# Substitutions in a minibinder against pyridoxal phosphate homeostasis protein

The target is a bacterial pyridoxal phosphate homeostasis protein.

Target sequence: MEVIGQRISAIKASLPEGVTLVAVSKFHPAEAIMQAYGSGHRIFGESRATELVNKAKELPDDIQWHFIGHLQTNKVRAVMPYVTCIHSIDSERLLRLVNTEAERIGRTVDVLLQVHVACEETKFGFTPEEFECLTSSGILSELSAVRVRGVMGMASNVDDNDRIAADFRLIKNMYDKLVEVLESSDGAPCDTISMGMSHDYRLAIECGSNMVRIGTTIFGEREY

Starting binder sequence: DSEFEAEFARIERARGGGVSDADLERRAERLLLRVERKAAETGEPNEALIDDTIEAIDDFYDF

Predicted structure:
């Protein structure tokens, strides 16, 4: 088994049942992705629209592409034919545009609402106040072509596990509120908390994560 | 605007070189604040540069 295949198998074996691994493939070539694919893994994350589209055209069509970076509004149309799940919905404008573009091509698409709990002011996502406004506005019942499956978030980039855990617990709390809102409708299941990366995914899982995004541990150093 | 675009290009050219990803991330964050401040002052946002800078910041995250 190739090194990438061994690494991804070891990580998957270490994850609790019910925790999904998104193999973050940004900046890695198609050949590296095919090594992970050869081990049976099908869920890959990309953070640039052009890179996702080019890889989706080249690689097997049973790969589930997750878009995990900032999604520019002018790139939504390009990713829509290929993307399985968009983690990075951070505004009502983007949410409505994604719904419109999915309708245009006759599909539905899974989305996560990105939440901002980290101490860094330049991080993206709905603040708790913006999230409360979004979820109480009625917009989530107006969308016919998106399925809101949960939330995505990141903890503060600090060397303080108590702060990191507090950030993850706030994300979990926001998720719980979203579930309550969506359970009052016949919409898609809201069942996903995407949080935790190479350095903090074990703590994220302890705090309720069921989807982790891991790149360097699988693929090694980025190839620029 | 050309000043900001030149700094963005320098950040992108420096990827994978001797400058750390953490340092490049800080430079991109400072650039974003400057671009957004200029947009607020002029009322004429460079939306493409704002979006590209945000994307670059996101790329520096080590998953």
């Amino acid at each position: 088994m190739e090194v990438i295949g061994q690494r991804i198998s070891a990580i998957k074996a270490s994850l609790p049942e019910g925790v999904t691994l998104v193999a973050v493939s940004k900046f890695h070539p198609a050949e590296a992705i095919m090594q992970a694919y050869g081990s049976g893994h099908r869920i890959f994350g990309e953070s640039r629209a052009t890179e996702l589209v080019n890889k989706a055209k080249e690689l097997p069509d049973d790969i589930q592409w997750h878009f995990i970076g900032h999604l520019q509004t002018n790139k939504v149309r390009a990713v829509m034919p290929y993307v399985t799940c968009i983690h990075s919905i951070d505004s009502e404008r983007l949410l409505r545009l994604v719904n419109t573009e999915a309708e245009r091509i006759g599909r539905t698409v899974d989305v996560l609402l990105q939440v901002h709990v980290a101490c860094e002011e330049t991080k993206f996502g709905f603040t708790p106040e913006e999230f409360e406004c979004l979820t109480s506005s009625g917009i989530l019942s107006e969308l016919s072509a998106v399925r809101v499956r949960g939330v995505m978030g990141m903890a503060s980039n600090v060397d303080d596990n108590d702060r990191i855990a507090a950030d993850f617990r706030l994300i979990k709390n926001m998720y719980d509120k979203l579930v309550e809102v969506l359970e009052s409708s016949d919409g898609a299941p809201c069942d996903t908390i995407s949080m935790g990366m190479s350095h903090d995914y074990r703590l994220a899982i302890e705090c309720g994560s069921n989807m982790v995004r891991i790149g360097t541990t699988i693929f090694g150093e980025r190839e620029y | 605007d050309s000043e900001f675009e030149a700094e963005f290009a320098r950040i992108e050219r420096a990827r994978g070189g001797g400058v750390s990803d953490a340092d490049l991330e800080r430079r991109a964050e400072r650039l974003l604040l400057r671009v957004e401040r200029k947009a607020a002052e002029t009322g004429e946002p460079n939306e493409a540069l704002i979006d590209d800078t945000i994307e670059a910041i996101d790329d520096f995250y080590d998953f």

All structures and binding outcomes described here are computed predictions, not measurements.

## Step 1: D51G

Introduced into the starting binder, D51G leaves predicted affinity about the same. Asp51, in binder helix 3, rests against target Gln72, whereas glycine only grazes that residue and target His70. Binder Glu47 gains a salt bridge to target Arg93, while binder Asp21 and Glu25 lose theirs to target Arg222 and Lys123. The aspartate appears dispensable in this setting, and the starting design remains the template for the next substitution.

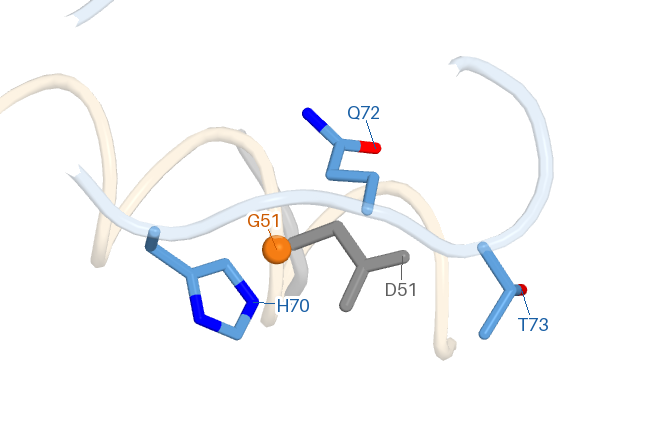
D51G is shown with the old side chain in gray, the new residue in orange and target His70, Gln72 and Thr73 in blue. Throughout, dashed lines are the polar contacts of just the one model drawn; the discussion ignores those that don't recur across predictions.

## Step 2: I54K

With I54K, predicted binding improves greatly. At this helix 3 position, isoleucine and lysine both lie against target His70 and Phe124. Nearby, binder Asp51 gains a hydrogen bond to target His70, and binder Ile57 meets target Phe124. Lysine's long hydrocarbon stem plausibly preserves contact with the rings while letting its neighbors settle more favorably, although its own contacts do not explain so large a gain. I54K is carried forward in the template.

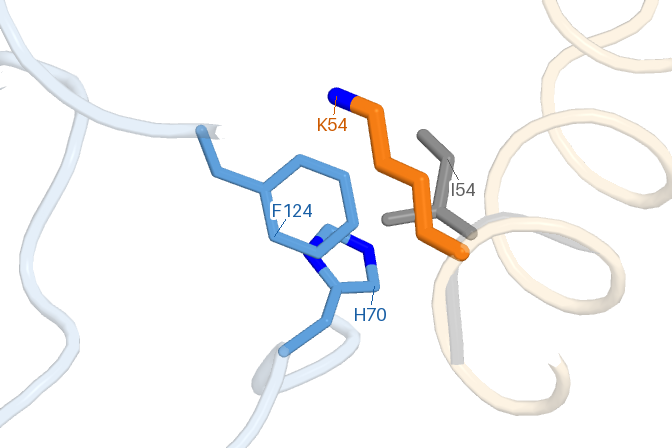
I54K is shown beside target His70 and Phe124.

## Step 3: E55A

Assessed with E55A, the binder is predicted to underperform the template by a wide margin. Glu55 in binder helix 3 lies along target Arg48 and forms a salt bridge with it; alanine touches target Gln72 instead. Several binder contacts with target Arg222 and Tyr224 also disappear. New hydrogen bonds to target Gln72 and Thr73 do not compensate, which suggests that the charge pairing with Arg48 is an important anchor. The template keeps Glu55.

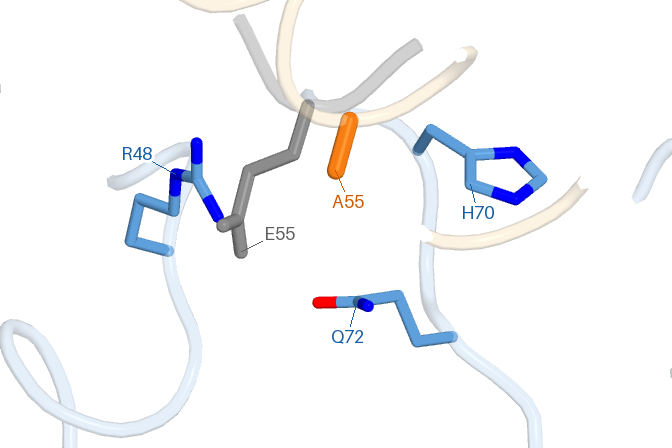
E55A is shown with target Arg48, His70 and Gln72.

## Step 4: F63K

For F63K, modelled binding deteriorates relative to the template. The binder's C-terminal Phe63 nestles among target Val24, Lys26, Ile68, Met197 and Arg213. Lysine still makes backbone hydrogen bonds in this region but gives up that packing and lies against target Arg222. A flexible cation is probably a poor match for a pocket lined by nonpolar and positively charged side chains. The substitution is dropped.

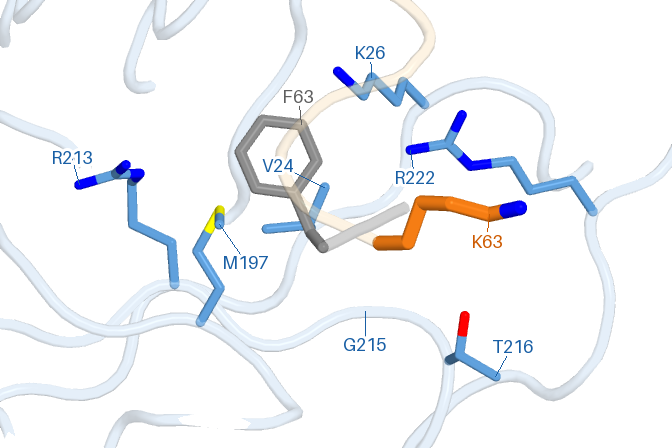
F63K is shown with target Val24, Lys26, Met197, Arg213, Gly215, Thr216 and Arg222.

## Step 5: D51L

Placed in the template, D51L gives a predicted affinity that is severely compromised. Leucine keeps the helix 3 contact with target Gln72 but cannot make the hydrogen bond to target His70. Glycine was tolerated here in step 1, before that bond appeared with I54K. The penalty may therefore reflect the lost bond, the addition of nonpolar bulk at a polar site, or both. Asp51 stays in the template.

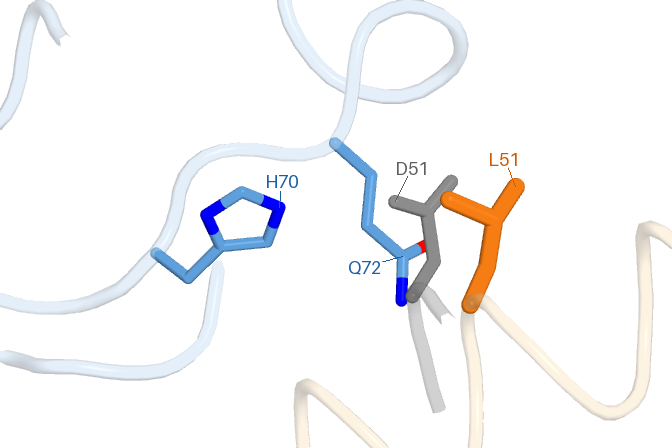
D51L is shown next to target His70 and Gln72.

## Step 6: D52N

In the case of D52N, computed binding is essentially unaffected. Aspartate and asparagine at this helix 3 position both only skim target Gln72, so the charge seems to matter little. A new contact between binder Leu33 and target Glu121 brings no evident benefit, and the template is unchanged.

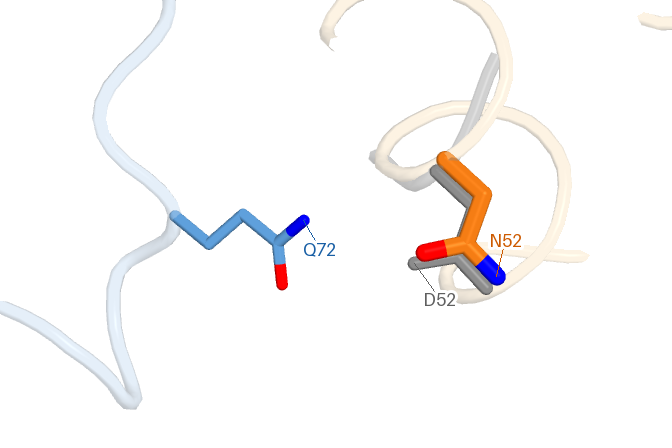
D52N is shown with target Gln72.

## Step 7: E25W

Carrying E25W, the binder is predicted to outperform the template. Glu25 in binder helix 2 forms a salt bridge with target Lys123, which tryptophan exchanges for packing against target Glu120 and Asn157. Further along the helix, binder Leu32 meets target Thr122 and Phe124, and binder Glu36 hydrogen-bonds to the backbone of target Lys123. The gain could come from the broad indole ring, from removing a negative charge near target Glu120, or from closer seating of the helix. E25W joins the template.

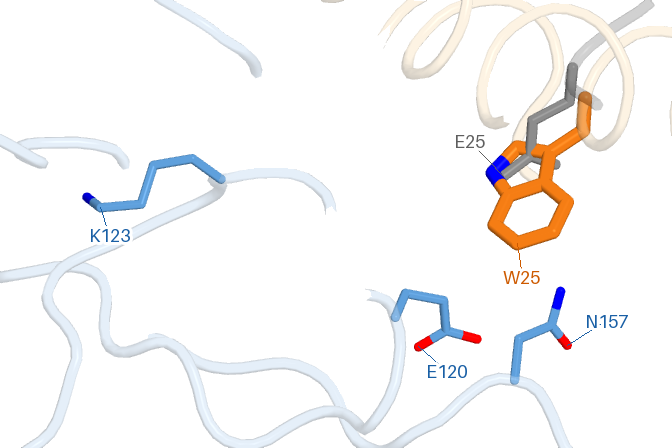
E25W is shown with target Glu120, Lys123 and Asn157.

## Step 8: G16Y

Relative to the template, predicted binding holds steady with G16Y. Gly16, in a binder loop, scarcely reaches target Tyr224, while tyrosine settles against it. This added aromatic contact with the last residue of the target chain apparently contributes little, and it is not retained.

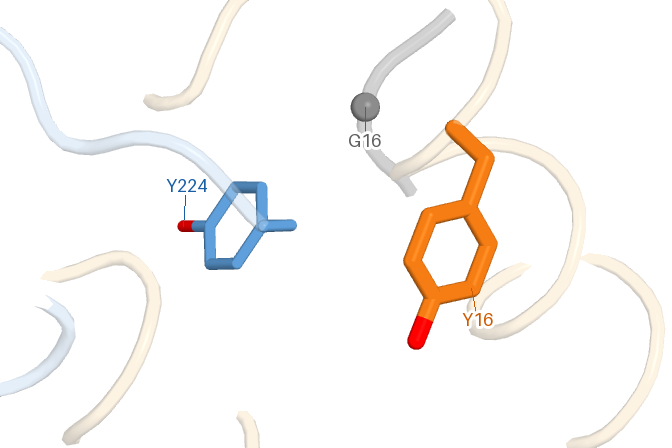
G16Y is shown beside target Tyr224.

## Step 9: R37N, Y61R and F63Y

Introduced together, R37N, Y61R and F63Y give an improved predicted affinity. In binder helix 2, Arg37 makes marginal contact with target Glu121, and asparagine has no persistent partner. In the binder's tail, Arg61 keeps the backbone hydrogen bonds to target Lys26 and Arg222 and the packing against Met154 and Met197, but loses tyrosine's contact with target Asn157.

Binder Tyr63 occupies the same pocket as phenylalanine, with a small rearrangement of backbone hydrogen bonds, and binder Asp62 gains a hydrogen bond to target His199. This step alone cannot assign the gain to any one substitution. All three enter the template.

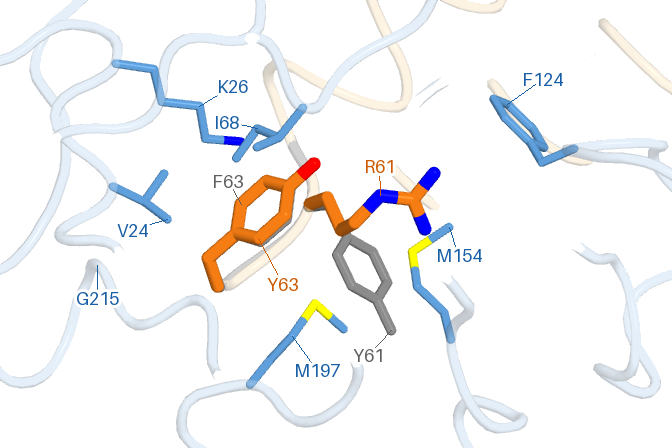
F63Y and Y61R are shown with target Val24, Lys26, Ile68, Phe124, Met154, Met197 and Gly215.

## Step 10: D59L

With D59L, predicted binding suffers. Asp59 in binder helix 3 forms a salt bridge with target Arg48, and its backbone hydrogen-bonds to target Lys26, Arg222 and Tyr224. Leucine lies against target Lys26, Phe27 and Arg48, but of those polar links it retains only the one to Lys26. As with E55A, the result suggests that target Arg48 is best served by acidic partners. The template keeps Asp59.

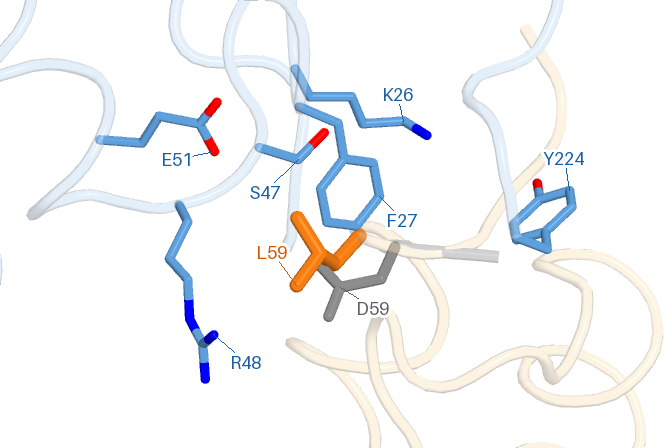
D59L is shown with target Lys26, Phe27, Ser47, Arg48, Glu51 and Tyr224.

## Step 11: W25Q

Assessed with W25Q, the binder is expected to perform like the template. Glutamine loses the helix 2 tryptophan's packing against target Glu120 and Asn157 and finds no stable contact of its own. The ring therefore seems unnecessary, and the gain in step 7 may owe more to removing glutamate, since both neutral residues do about equally well. Trp25 remains in the template.

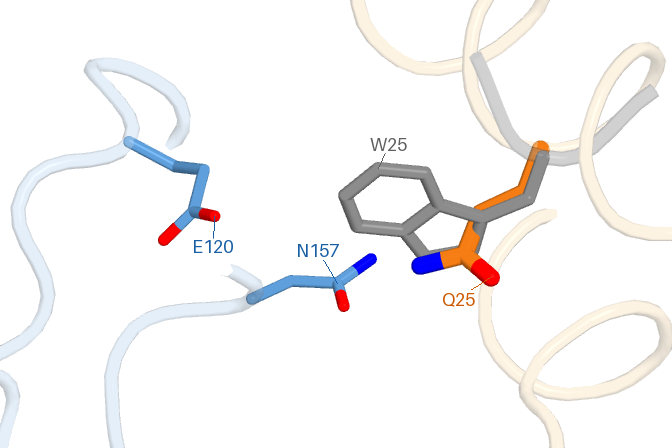
W25Q is shown near target Glu120 and Asn157.

## Step 12: L32H, F60Y and R61M

For the combination of L32H, F60Y and R61M, computed binding falls below that of the template. In binder helix 2, His32 keeps leucine's contact with target Thr122 but not with Phe124. At the end of helix 3, binder Tyr60 still leans on target Tyr224 but lacks the backbone hydrogen bond to target Arg222. In the tail, binder Met61 retains its backbone bonds and touches target Met154, but no longer Met197.

A new salt bridge from binder Lys54 to target Asp90 does not rescue the design. The penalty cannot be traced to a single substitution, and none is kept.

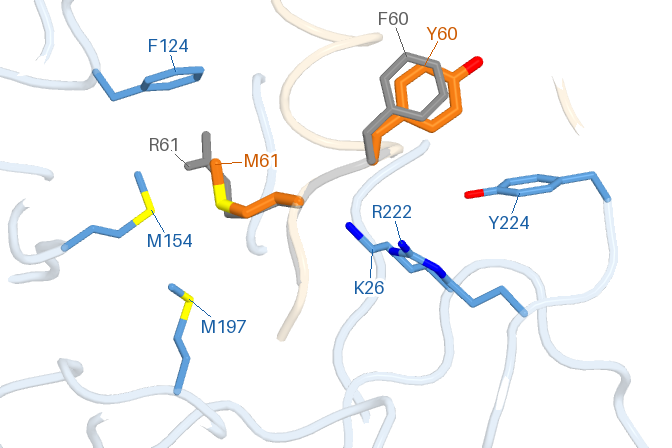
R61M and F60Y are shown with target Lys26, Phe124, Met154, Met197, Arg222 and Tyr224.

## Step 13: Y63F

Introduced into the template, the reversion Y63F conserves predicted affinity. Either ring at the binder's C-terminus sits among target Val24, Lys26, Ile68 and Met197, with backbone hydrogen bonds to target Ser198 and Gly215. The hydroxyl thus appears to add little, so the gain in step 9 more likely stems from R37N, Y61R or both. The template keeps Tyr63.

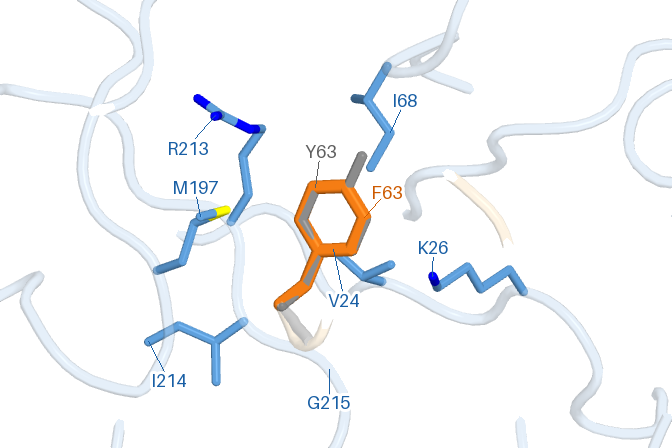
Y63F is shown with target Val24, Lys26, Ile68, Met197, Arg213, Ile214 and Gly215.

## Step 14: R15F

In the case of R15F, modelled binding weakens. Arg15, in a binder loop, rests on target Tyr224 and lies close to the like charge of target Arg48. Phenylalanine removes that potential repulsion but shifts to target Phe27 and Arg222. Binder Asp21 and Asp59 lose contacts with target Tyr224, and binder Phe60 loses its backbone bond to target Arg222. Arginine may help hold the target's C-terminal segment in place, and it stays in the template.

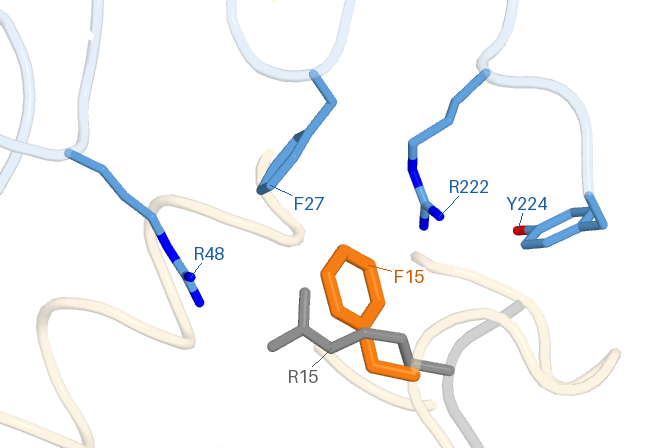
R15F is shown with target Phe27, Arg48, Arg222 and Tyr224.

## Step 15: D58W

Bearing D58W, the binder is predicted to underperform the template. Asp58 in binder helix 3 sits against target Gly69 and hydrogen-bonds to the backbone of target His70. Tryptophan extends the packing to target His70, Phe124 and Met154 but forfeits that bond. Hydrogen bonds from binder Lys54 to target Lys123 and from binder Asp62 to target His199 also disappear. A small hydrogen-bond acceptor seems to suit this loop better than a bulky ring, and the template keeps Asp58.

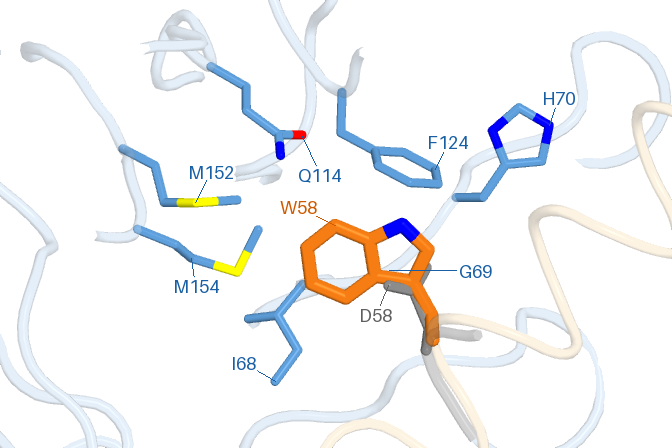
D58W is shown with target Ile68, Gly69, His70, Gln114, Phe124, Met152 and Met154.

## Step 16: E29K

For E29K, predicted binding persists at about the level of the template. Glu29 in binder helix 2 touches and hydrogen-bonds to target Thr122. Lysine instead forms a salt bridge with target Glu120, which loses its contact with binder Trp25. The exchange appears roughly even and is not adopted.

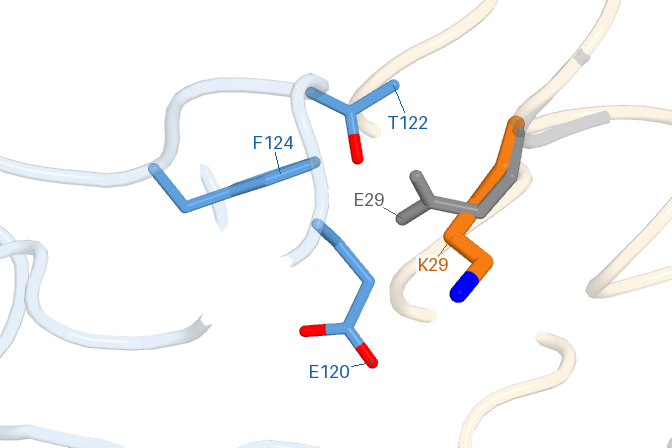
E29K is shown with target Glu120, Thr122 and Phe124.

## Step 17: E29R

Placed in the binder, E29R gives a computed affinity close to that of the template. Arginine preserves glutamate's hydrogen bond to target Thr122 and lies against target Glu120, while binder Lys54 loses its bond to the backbone of target Lys123. Together with E29K, this suggests that position 29 has little preference for either charge. The template is unchanged.

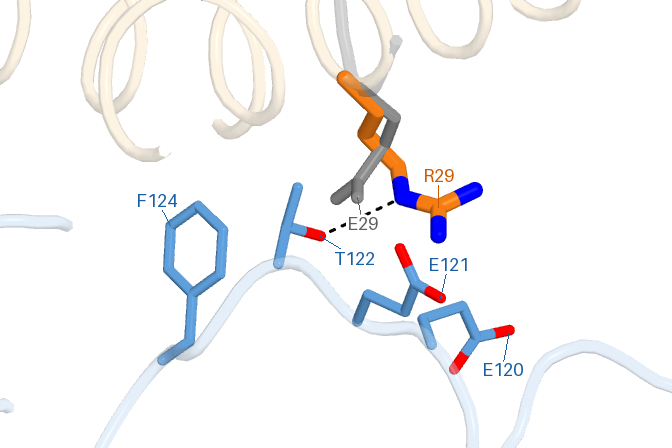
E29R is shown with target Glu120, Glu121, Thr122 and Phe124.

## The design with E25W, R37N, I54K, Y61R and F63Y

The best design overall is the template established in step 9. It is predicted to bind far better than the starting binder, and its interface is modelled with confidence.

Final binder sequence: DSEFEAEFARIERARGGGVSDADLWRRAERLLLRVENKAAETGEPNEALIDDTKEAIDDFRDY

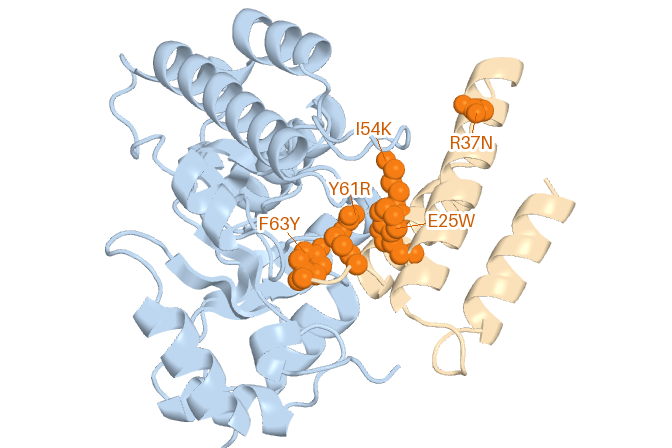
The whole final complex is shown with the target in pale blue, the binder in pale orange and the side chains that differ from the start as orange spheres.

## What the predictions favor against this target

Binder helix 3 and the tail carry most of the predicted interface. The predictions favor acidic residues at binder positions 55 and 59 to pair with target Arg48, and aspartates at 51 and 58 to hydrogen-bond with target His70. At position 54, against target His70 and Phe124, they strongly prefer lysine to isoleucine. Position 63 calls for an aromatic ring, phenylalanine or tyrosine, in the pocket formed by target Val24, Lys26, Ile68 and Met197.

Around this core, the predictions favor binder Arg15 against target Tyr224 and a neutral residue over glutamate at position 25. Binder Asn37 and Arg61 are supported together, though their separate roles are unresolved. Positions 16, 29 and 52 tolerate the substitutions tried.

The changes to avoid are removing the acids that face target Arg48, putting lysine at position 63, combining L32H, F60Y and R61M, and replacing the polar side chains at binder positions 15, 51 or 58 with bulky nonpolar ones.